Designing a minibinder against a putative Ixodes translation initiation factor

The target is a putative eukaryotic translation initiation factor from Ixodes.

Target sequence, possibly a single domain of the protein: MKGVISIVSRVVLETPVLCHQGGSGGALSTPEYNSRVKKCLVQFRPLLRNYVKDTESMLDCLAGLEEFVSAYDRYLPSLAGILNWFYDEELLSEDAIIHWFEKQDPSTAEAHTTVRKAVAKFVKWLQEAEEESD

Starting binder sequence: MSEEEKEKKKKQLKEILKILEKYLERGEKEYEKYDEKSEEAQEIKEPIKNLAILYRIFLKLYLDLEAEEEKEKQ

A model of the two together, with the target as the first chain:
């Protein structure tokens, strides 16, 4: 299953794009994409539950999400909400999300920074929630 | 893996394969609507390819479980 989970998470996020309608750039609006991707996440949840179980698979899952928004940057604003769904469903741990967020990759530094900026408020929220429970 | 766990996993794989087949069929129909060089076709080409890759991966997992089951019955 190594490497497969990144394909799974990418496919789940790509599925709303298959019903792409022509228009001003042919893109779904953010609210429309958010509605469709939520349905896809729910539909694929049993698959994700079976295969996203340890830190390695969680990081692979995150890599697939990142690959999607790097290819379809118009949907970058949707990523924080998607991460929140994975966290609420207990598919991605706080530790996995923070590890992914803090990972350095010099070969993709500009895209890497852009993606992290888009979810920085969500990650800060996760870290502050843990501190308050202490 | 227990017999019960194998059967549960096979059932889940069948359900996922049906979902993937439905999306593959939808994607291919959408792709046929557009000229191959159009922006619309190019935008969905990679998602269709990834969907097909994923389908083949899970089909193999399903068939491997069936083959193991046949082996254990002998």
């Amino acid at each position: 299953m190594k490497g497969v989970i990144s394909i799974v998470s990418r496919v789940v996020l790509e599925t709303p794009v298959l019903c792409h309608q022509g228009g001003s750039g042919g893109a779904l609006s953010t609210p429309e994409y958010n509605s469709r991707v939520k349905k896809c996440l729910v539909q694929f949840r049993p698959l994700l539950r079976n295969y996203v179980k340890d830190t390695e698979s969680m990081l692979d899952c995150l890599a697939g999400l990142e690959e999607f928004v790097s290819a379809y940057d118009r949907y970058l604003p949707s990523l924080a909400g998607i991460l929140n769904w994975f966290y609420d469903e207990e598919l991605l741990s706080e530790d996995a999300i923070i590890h992914w967020f803090e990972k350095q990759d010099p070969s993709t530094a500009e895209a890497h920074t852009t993606v992290r900026k888009a979810v920085a408020k969500f990650v800060k929220w996760l870290q502050e929630a843990e501190e308050e429970s202490d | 893996m227990s017999e019960e766990e194998k059967e549960k996993k096979k059932k889940q794989l069948k359900e996922i394969l049906k979902i993937l087949e439905k999306y593959l069929e939808r994607g291919e129909k959408e792709y046929e609507k557009y000229d191959e060089k159009s922006e619309e076709a190019q935008e969905i080409k990679e998602p269709i390819k990834n969907l097909a890759i994923l389908y083949r991966i899970f089909l193999k997992l399903y068939l491997d479980l069936e083959a193991e089951e046949e082996k254990e019955k002998q």

All structures here are computed rather than measured, as is every verdict on whether a change strengthens, weakens or preserves binding.

The first candidate makes the changes p.Tyr23Trp + p.Tyr34Phe in the template, meaning the best binder so far. Binder Tyr23 lies against target Thr15, Leu18, Gln43 and Phe44 and hydrogen-bonds to Gln43, while binder Tyr34 grazes target His20. In this binder, the pair reduces predicted binding. Phe34 settles against target His20, but Trp23 reaches only target Thr15 and Cys40. The larger indole probably fits poorly where tyrosine supplies both a ring and a hydroxyl.

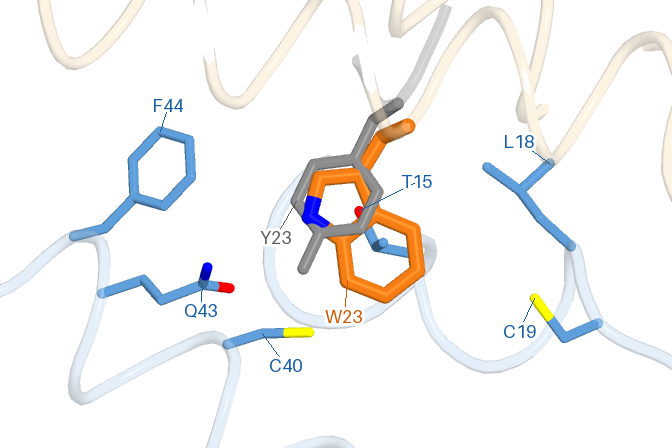
The p.Tyr23Trp site with target Thr15, Leu18, Cys40, Gln43 and Phe44, showing the old side chain in gray, the new in orange and target residues in blue. Dashes in these pictures mark polar contacts in a single prediction; a bond that most other predictions lack is treated as absent in the text.

The next candidate is p.Glu43Gln + p.Phe58Ala. Binder Glu43 touches target Val17 and hydrogen-bonds to target His20 and the Tyr72 backbone; binder Phe58 rests on target Val8, Leu47 and Tyr51. The variant is predicted to associate far less readily than the template. It cannot be placed reliably on the target. Stripping a large ring from a hydrophobic patch is the likelier cause, though the changes are not separated.

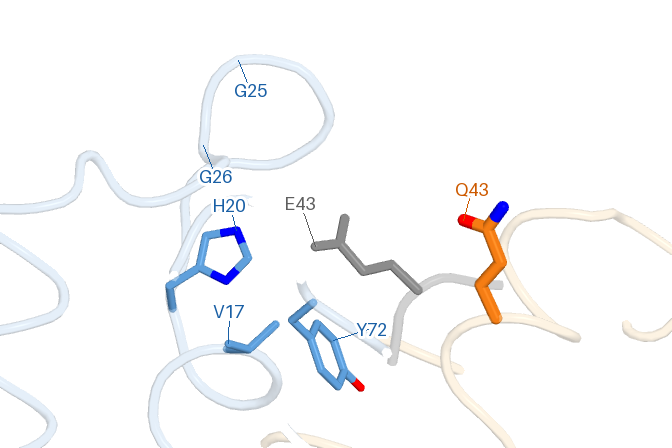
The p.Glu43Gln site with target Val17, His20 and Tyr72.

In p.Glu30Asn + p.Asn50Arg, the outgoing glutamate leans on target Leu18 and the outgoing asparagine hydrogen-bonds to target Glu14. Calculations indicate that the pair favors complex formation, and this candidate becomes the template. Asn30 hydrogen-bonds to the target backbone at Leu18 and His20. Arg50 forms a salt bridge with target Glu14 and lies along target Val11 and Arg10, despite the latter's like charge. The new backbone bonds may explain the gain, but neither change can be credited alone.

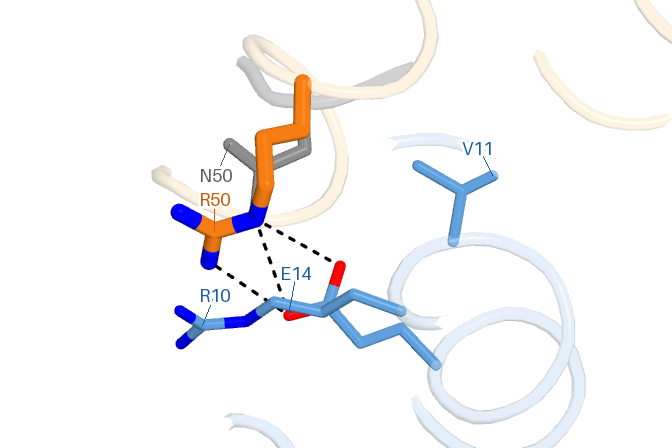
The p.Asn50Arg site with target Arg10, Val11 and Glu14.

Candidate p.Ile44Leu + p.Leu54Ala alters the binder's second helix, where Ile44 meets target Val17 and Leu18, and Leu54 covers target Ile7, Val8 and Val11. Modelled against the target, it shows a loss in affinity. Leu44 retains only target Leu18, and Ala54 only target Val11. Thinner coverage of this nonpolar helical face probably accounts for the loss.

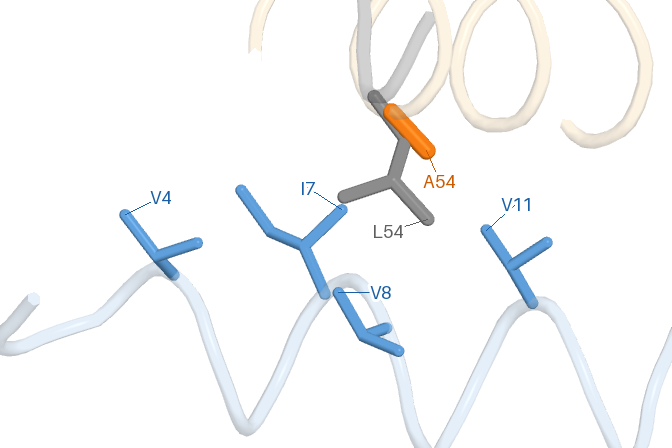
The p.Leu54Ala site with target Val4, Ile7, Val8 and Val11.

On the binder's first helix, p.Leu13Phe + p.Lys22Gln replaces residues that only brush target Tyr51 and Gln43, respectively. Under these changes, predicted affinity hardly moves, and the template stays. Phe13 remains at the fringe of target Tyr51 and Gln22 finds no lasting partner, suggesting that both positions are peripheral.

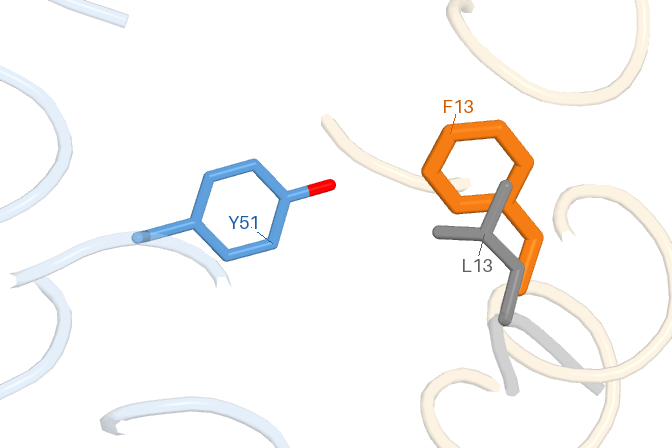
The p.Leu13Phe site with target Tyr51.

Next comes p.Glu43Arg + p.Pro47Glu + p.Leu51Ile. In the template, Glu43 contacts target Val17 and Tyr72 and forms a salt bridge with target Arg74. Pro47 sits on target Glu14 and Leu18, and Leu51 on target Val11 and Leu18. In this binder, the combination sharply reduces predicted binding. No dependable bound arrangement emerges. Repulsion is a plausible cause, since the new arginine would face target Arg74 and the new glutamate target Glu14.

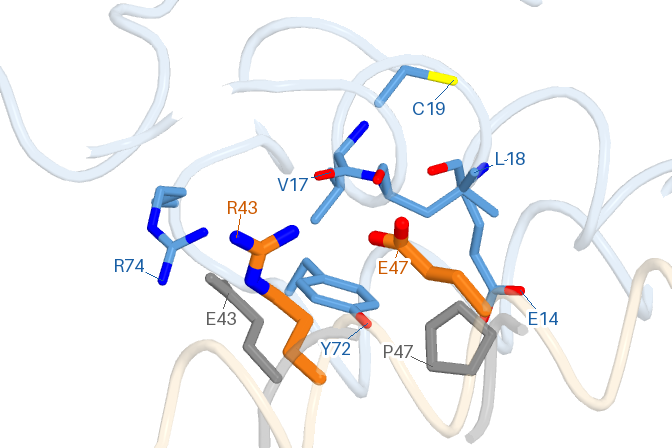
The changes p.Glu43Arg + p.Pro47Glu, laid onto the template's pose, with target Glu14, Leu18, Tyr72 and Arg74.

Candidate p.Tyr34Arg + p.Pro47Ile replaces a loop tyrosine that hydrogen-bonds to the backbone of target Gly22, along with the proline over target Glu14 and Leu18. It is predicted to associate more readily than the template, and both changes are carried forward. Arg34 bonds to the target backbone at His20 and Gln21, while Ile47 spans target Glu14, Val17 and Leu18. Isoleucine plausibly fills this site better and suits a helix better than proline, although its share of the gain is not isolated.

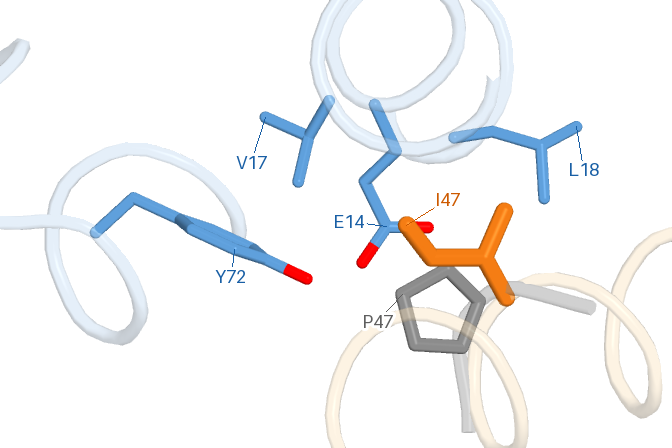
The p.Pro47Ile site with target Glu14, Val17, Leu18 and Tyr72.

In p.Ile16Tyr + p.Leu20Phe + p.Arg26Ile, all on the first helix, the outgoing Ile16 touches target Leu47, Leu20 skims target Phe44, and Arg26 rests on target Cys19. Calculations indicate that the set favors complex formation, and it enters the template. Tyr16 covers target Pro46 and Leu47 and hydrogen-bonds to target Asn50. Phe20 engages target Phe44 and Leu47, and Ile26 stays on target Cys19. The rings probably bury hydrophobic surface that the smaller side chains could not reach.

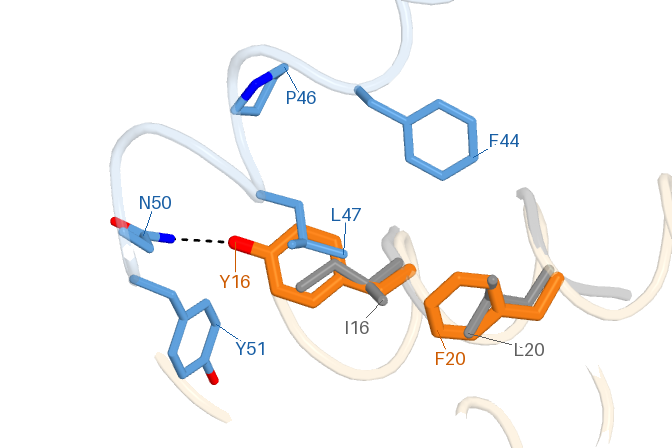
The changes p.Ile16Tyr + p.Leu20Phe with target Phe44, Pro46, Leu47 and Asn50.

The following candidate is p.Asn30Thr + p.Arg50Ser + p.Leu63Glu. Binder Asn30 now bonds to the backbone of target Leu18 and Cys19. Arg50 runs along target Ile7, Arg10 and Val11 and pairs with target Glu14, while Leu63 has no regular partner. Modelled against the target, the variant shows a large loss in affinity. With no trustworthy complex to inspect, the cause is uncertain; threonine may be too short to reproduce the asparagine's backbone bonds.

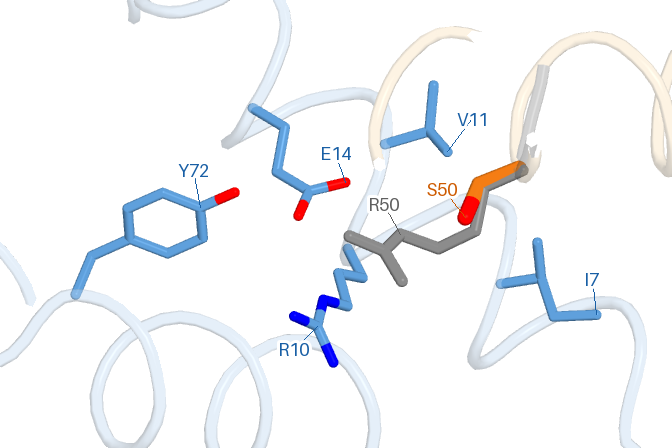
The p.Arg50Ser site, laid onto the template's pose, with target Ile7, Arg10, Val11 and Glu14.

Candidate p.Gln12His + p.Glu43Gln replaces a glutamine that hydrogen-bonds to target Asn50 and a glutamate that touches target Tyr72 and pairs with target Arg74. Under these changes, computed affinity holds about level, and neither is kept. His12 preserves the hydrogen bond, while Gln43 stays on target Tyr72 without the salt bridge. That bridge appears dispensable here, which points to p.Phe58Ala as the trouble in the second candidate, albeit on a different template.

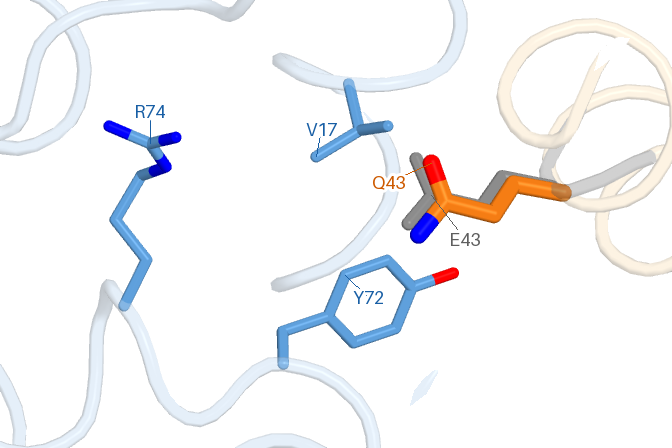
The p.Glu43Gln site with target Val17, Tyr72 and Arg74.

In p.Gln12His + p.Arg34Gln, both outgoing residues make hydrogen bonds, Gln12 to target Asn50 and Arg34 to the backbone of target His20 and Gln21. In this binder, the pair does not appreciably alter predicted binding, so the template stands. His12 now only grazes target Asn50, and Gln34 target Gln21. The lost bonds seem to add little, perhaps because water can replace them.

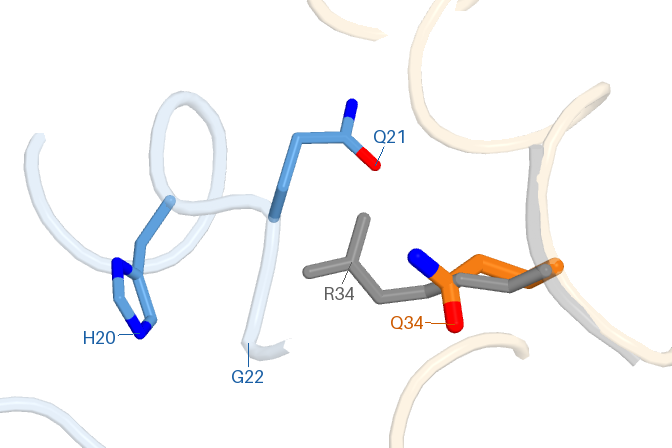
The p.Arg34Gln site with target His20, Gln21 and Gly22.

Next is p.Leu13Phe + p.Phe20Tyr + p.Lys33Arg. Binder Phe20 lies on target Phe44 and Leu47, while Leu13 and Lys33 just reach target Tyr51 and Gln21, respectively. The variant is predicted to associate about as readily as the template and is not adopted. Phe13 and Arg33 firm up those light contacts, but Tyr20 loses target Leu47, and binder Tyr16 loses its bond to target Asn50. Small gains and losses may cancel.

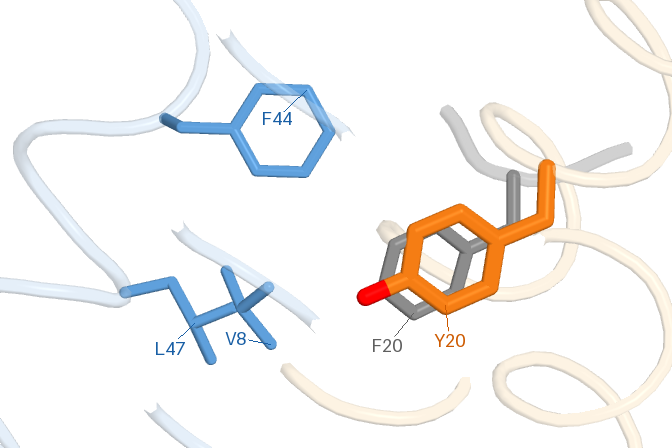
The p.Phe20Tyr site with target Val8, Phe44 and Leu47.

Candidate p.Lys33Arg + p.Arg50Gly replaces the lysine near target Gln21 and the arginine that contacts target Ile7, Arg10, Val11 and Glu14. Calculations indicate that the pair is roughly neutral toward complex formation, and the template is retained. Arg33 settles on target Gln21, while Gly50 scarcely reaches target Ile7 and Val11. The lost salt bridge may have been offset by repulsion from target Arg10, or binder Arg33 may compensate. This tolerance makes position 30 the stronger suspect in the candidate containing p.Asn30Thr.

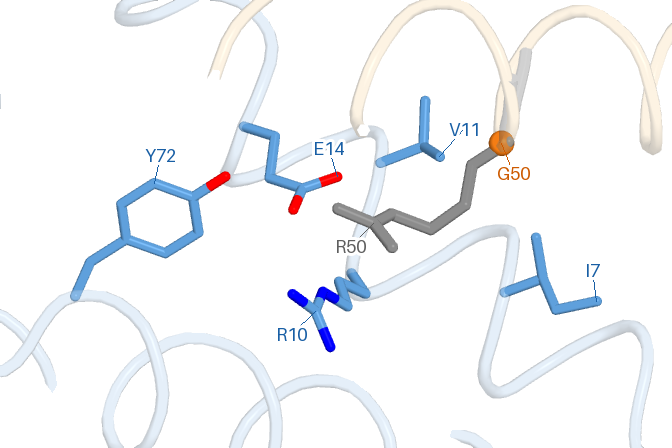
The p.Arg50Gly site with target Ile7, Arg10, Val11 and Glu14.

The changes p.Ile26Pro + p.Gly27Glu affect neighbors in the first helix, where Ile26 rests on target Cys19 and Gly27 lightly meets target Leu18. Modelled against the target, this variant shows a steep loss in affinity. No reliable binding geometry is found. Proline may disrupt the helix, and glutamate would bring bulk and charge toward a nonpolar target side chain.

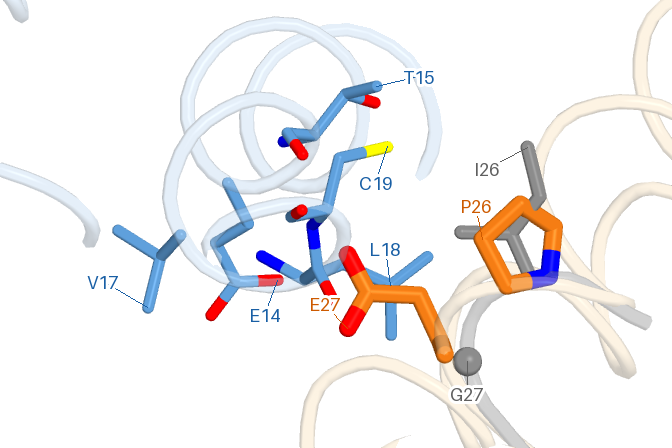
The changes p.Ile26Pro + p.Gly27Glu, laid onto the template's pose, with target Thr15, Leu18 and Cys19.

In p.Lys9Val + p.Tyr16Glu + p.Ile44Val, the outgoing Tyr16 covers target Pro46 and Leu47 and bonds to target Asn50. Lys9 only skirts target Tyr51, as Ile44 now does target Val17 and Leu18. Under these changes, predicted affinity moves far downward. The binder's placement becomes uncertain, so new contacts cannot be assigned. Exchanging the well-engaged ring for a carboxylate beside nonpolar residues is the most plausible cause.

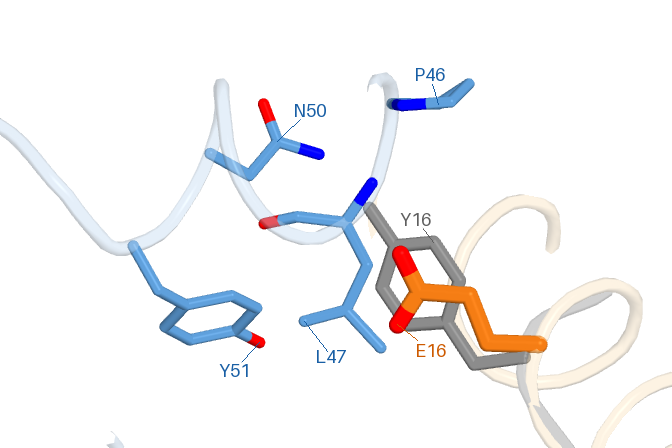
The p.Tyr16Glu site, laid onto the template's pose, with target Pro46, Leu47, Asn50 and Tyr51.

Candidate p.Ile47Phe + p.Phe58Ile exchanges side chains along the second helix. Binder Ile47 sits on target Glu14, Val17 and Leu18, and binder Phe58 on target Leu47 and Tyr51. In this binder, the exchange greatly reduces predicted binding. Phe47 gains target Thr15 and Cys19 but leaves Val17, and Ile58 loses target Tyr51. The whole binder shifts, rearranging contacts along its first helix. Excess bulk at position 47 may displace it, a smaller residue at 58 may loosen its hold, or both.

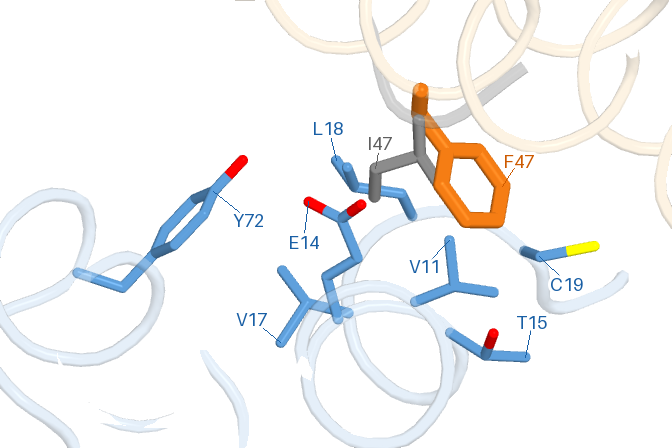
The p.Ile47Phe site with target Glu14, Thr15, Val17, Leu18 and Cys19.

In p.Lys10Arg + p.Ile47Gly, the lysine has no persistent target contact, whereas the isoleucine covers target Glu14, Val17 and Leu18. The variant is predicted to associate less readily than the template. Gly47 makes only glancing contact, and binder Glu43 loses its salt bridge. Since binder Arg10 also stays clear of the target, the loss probably reflects the missing hydrophobic side chain at position 47.

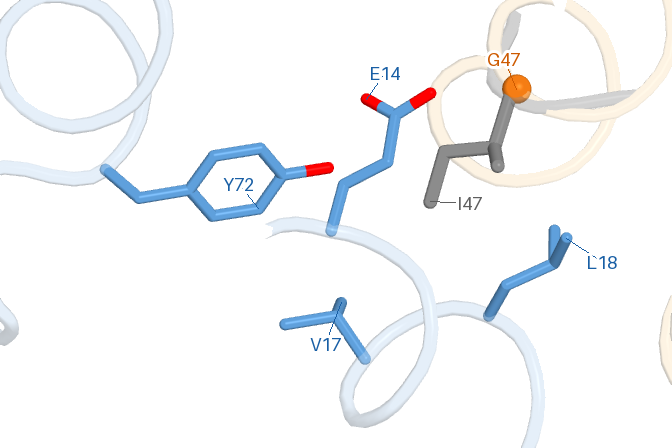
The p.Ile47Gly site with target Glu14, Val17, Leu18 and Tyr72.

Candidate p.Lys9Arg + p.Lys33Gln replaces lysines that brush target Tyr51 and Gln21, respectively. Calculations indicate that the pair is essentially neutral toward complex formation, and the template stays. Arg9 remains marginal and Gln33 makes no sustained contact, consistent with positions on the rim of the interface.

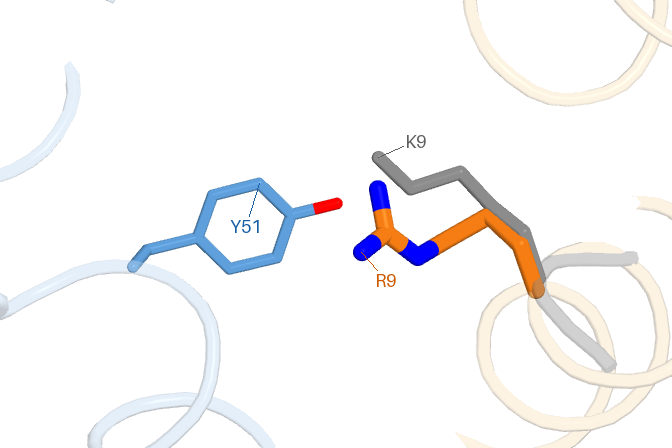
The p.Lys9Arg site with target Tyr51.

The best design overall carries p.Ile16Tyr + p.Leu20Phe + p.Arg26Ile + p.Glu30Asn + p.Tyr34Arg + p.Pro47Ile + p.Asn50Arg. It is predicted to bind far better than the starting binder, and its interface is modelled with confidence.

Final binder sequence: MSEEEKEKKKKQLKEYLKIFEKYLEIGEKNYEKRDEKSEEAQEIKEIIKRLAILYRIFLKLYLDLEAEEEKEKQ

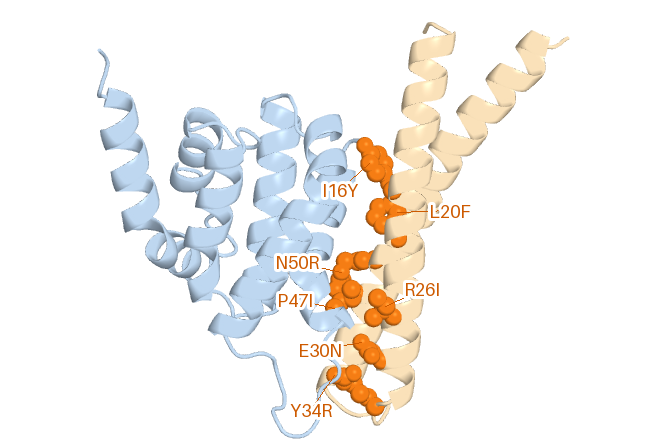
The whole final complex, with the target in pale blue, the binder in pale orange and side chains that differ from the start as orange spheres.

Against this target, the predictions favor two binder helices that closely cover the nonpolar surface around target Val11, Leu18, Phe44 and Leu47. On the first helix, they favor aromatic rings at positions 16 and 20, tyrosine over tryptophan at 23, and an asparagine at 30 that reaches the target backbone. On the second, they favor a medium-sized hydrophobic residue such as isoleucine at 47, leucine at 54 and phenylalanine at 58. Because the changes come in groups, each of these preferences is an inference.

Binder positions 9, 12, 13, 22, 33 and 34 appear more forgiving, and the salt bridge from either 43 or 50 can be lost with little predicted cost. The predictions argue against shrinking the hydrophobic anchors, enlarging the side chains at 23 or 47 further, introducing proline into the first helix, and placing charge against nonpolar patches or opposite the like charges of target Glu14 and Arg74.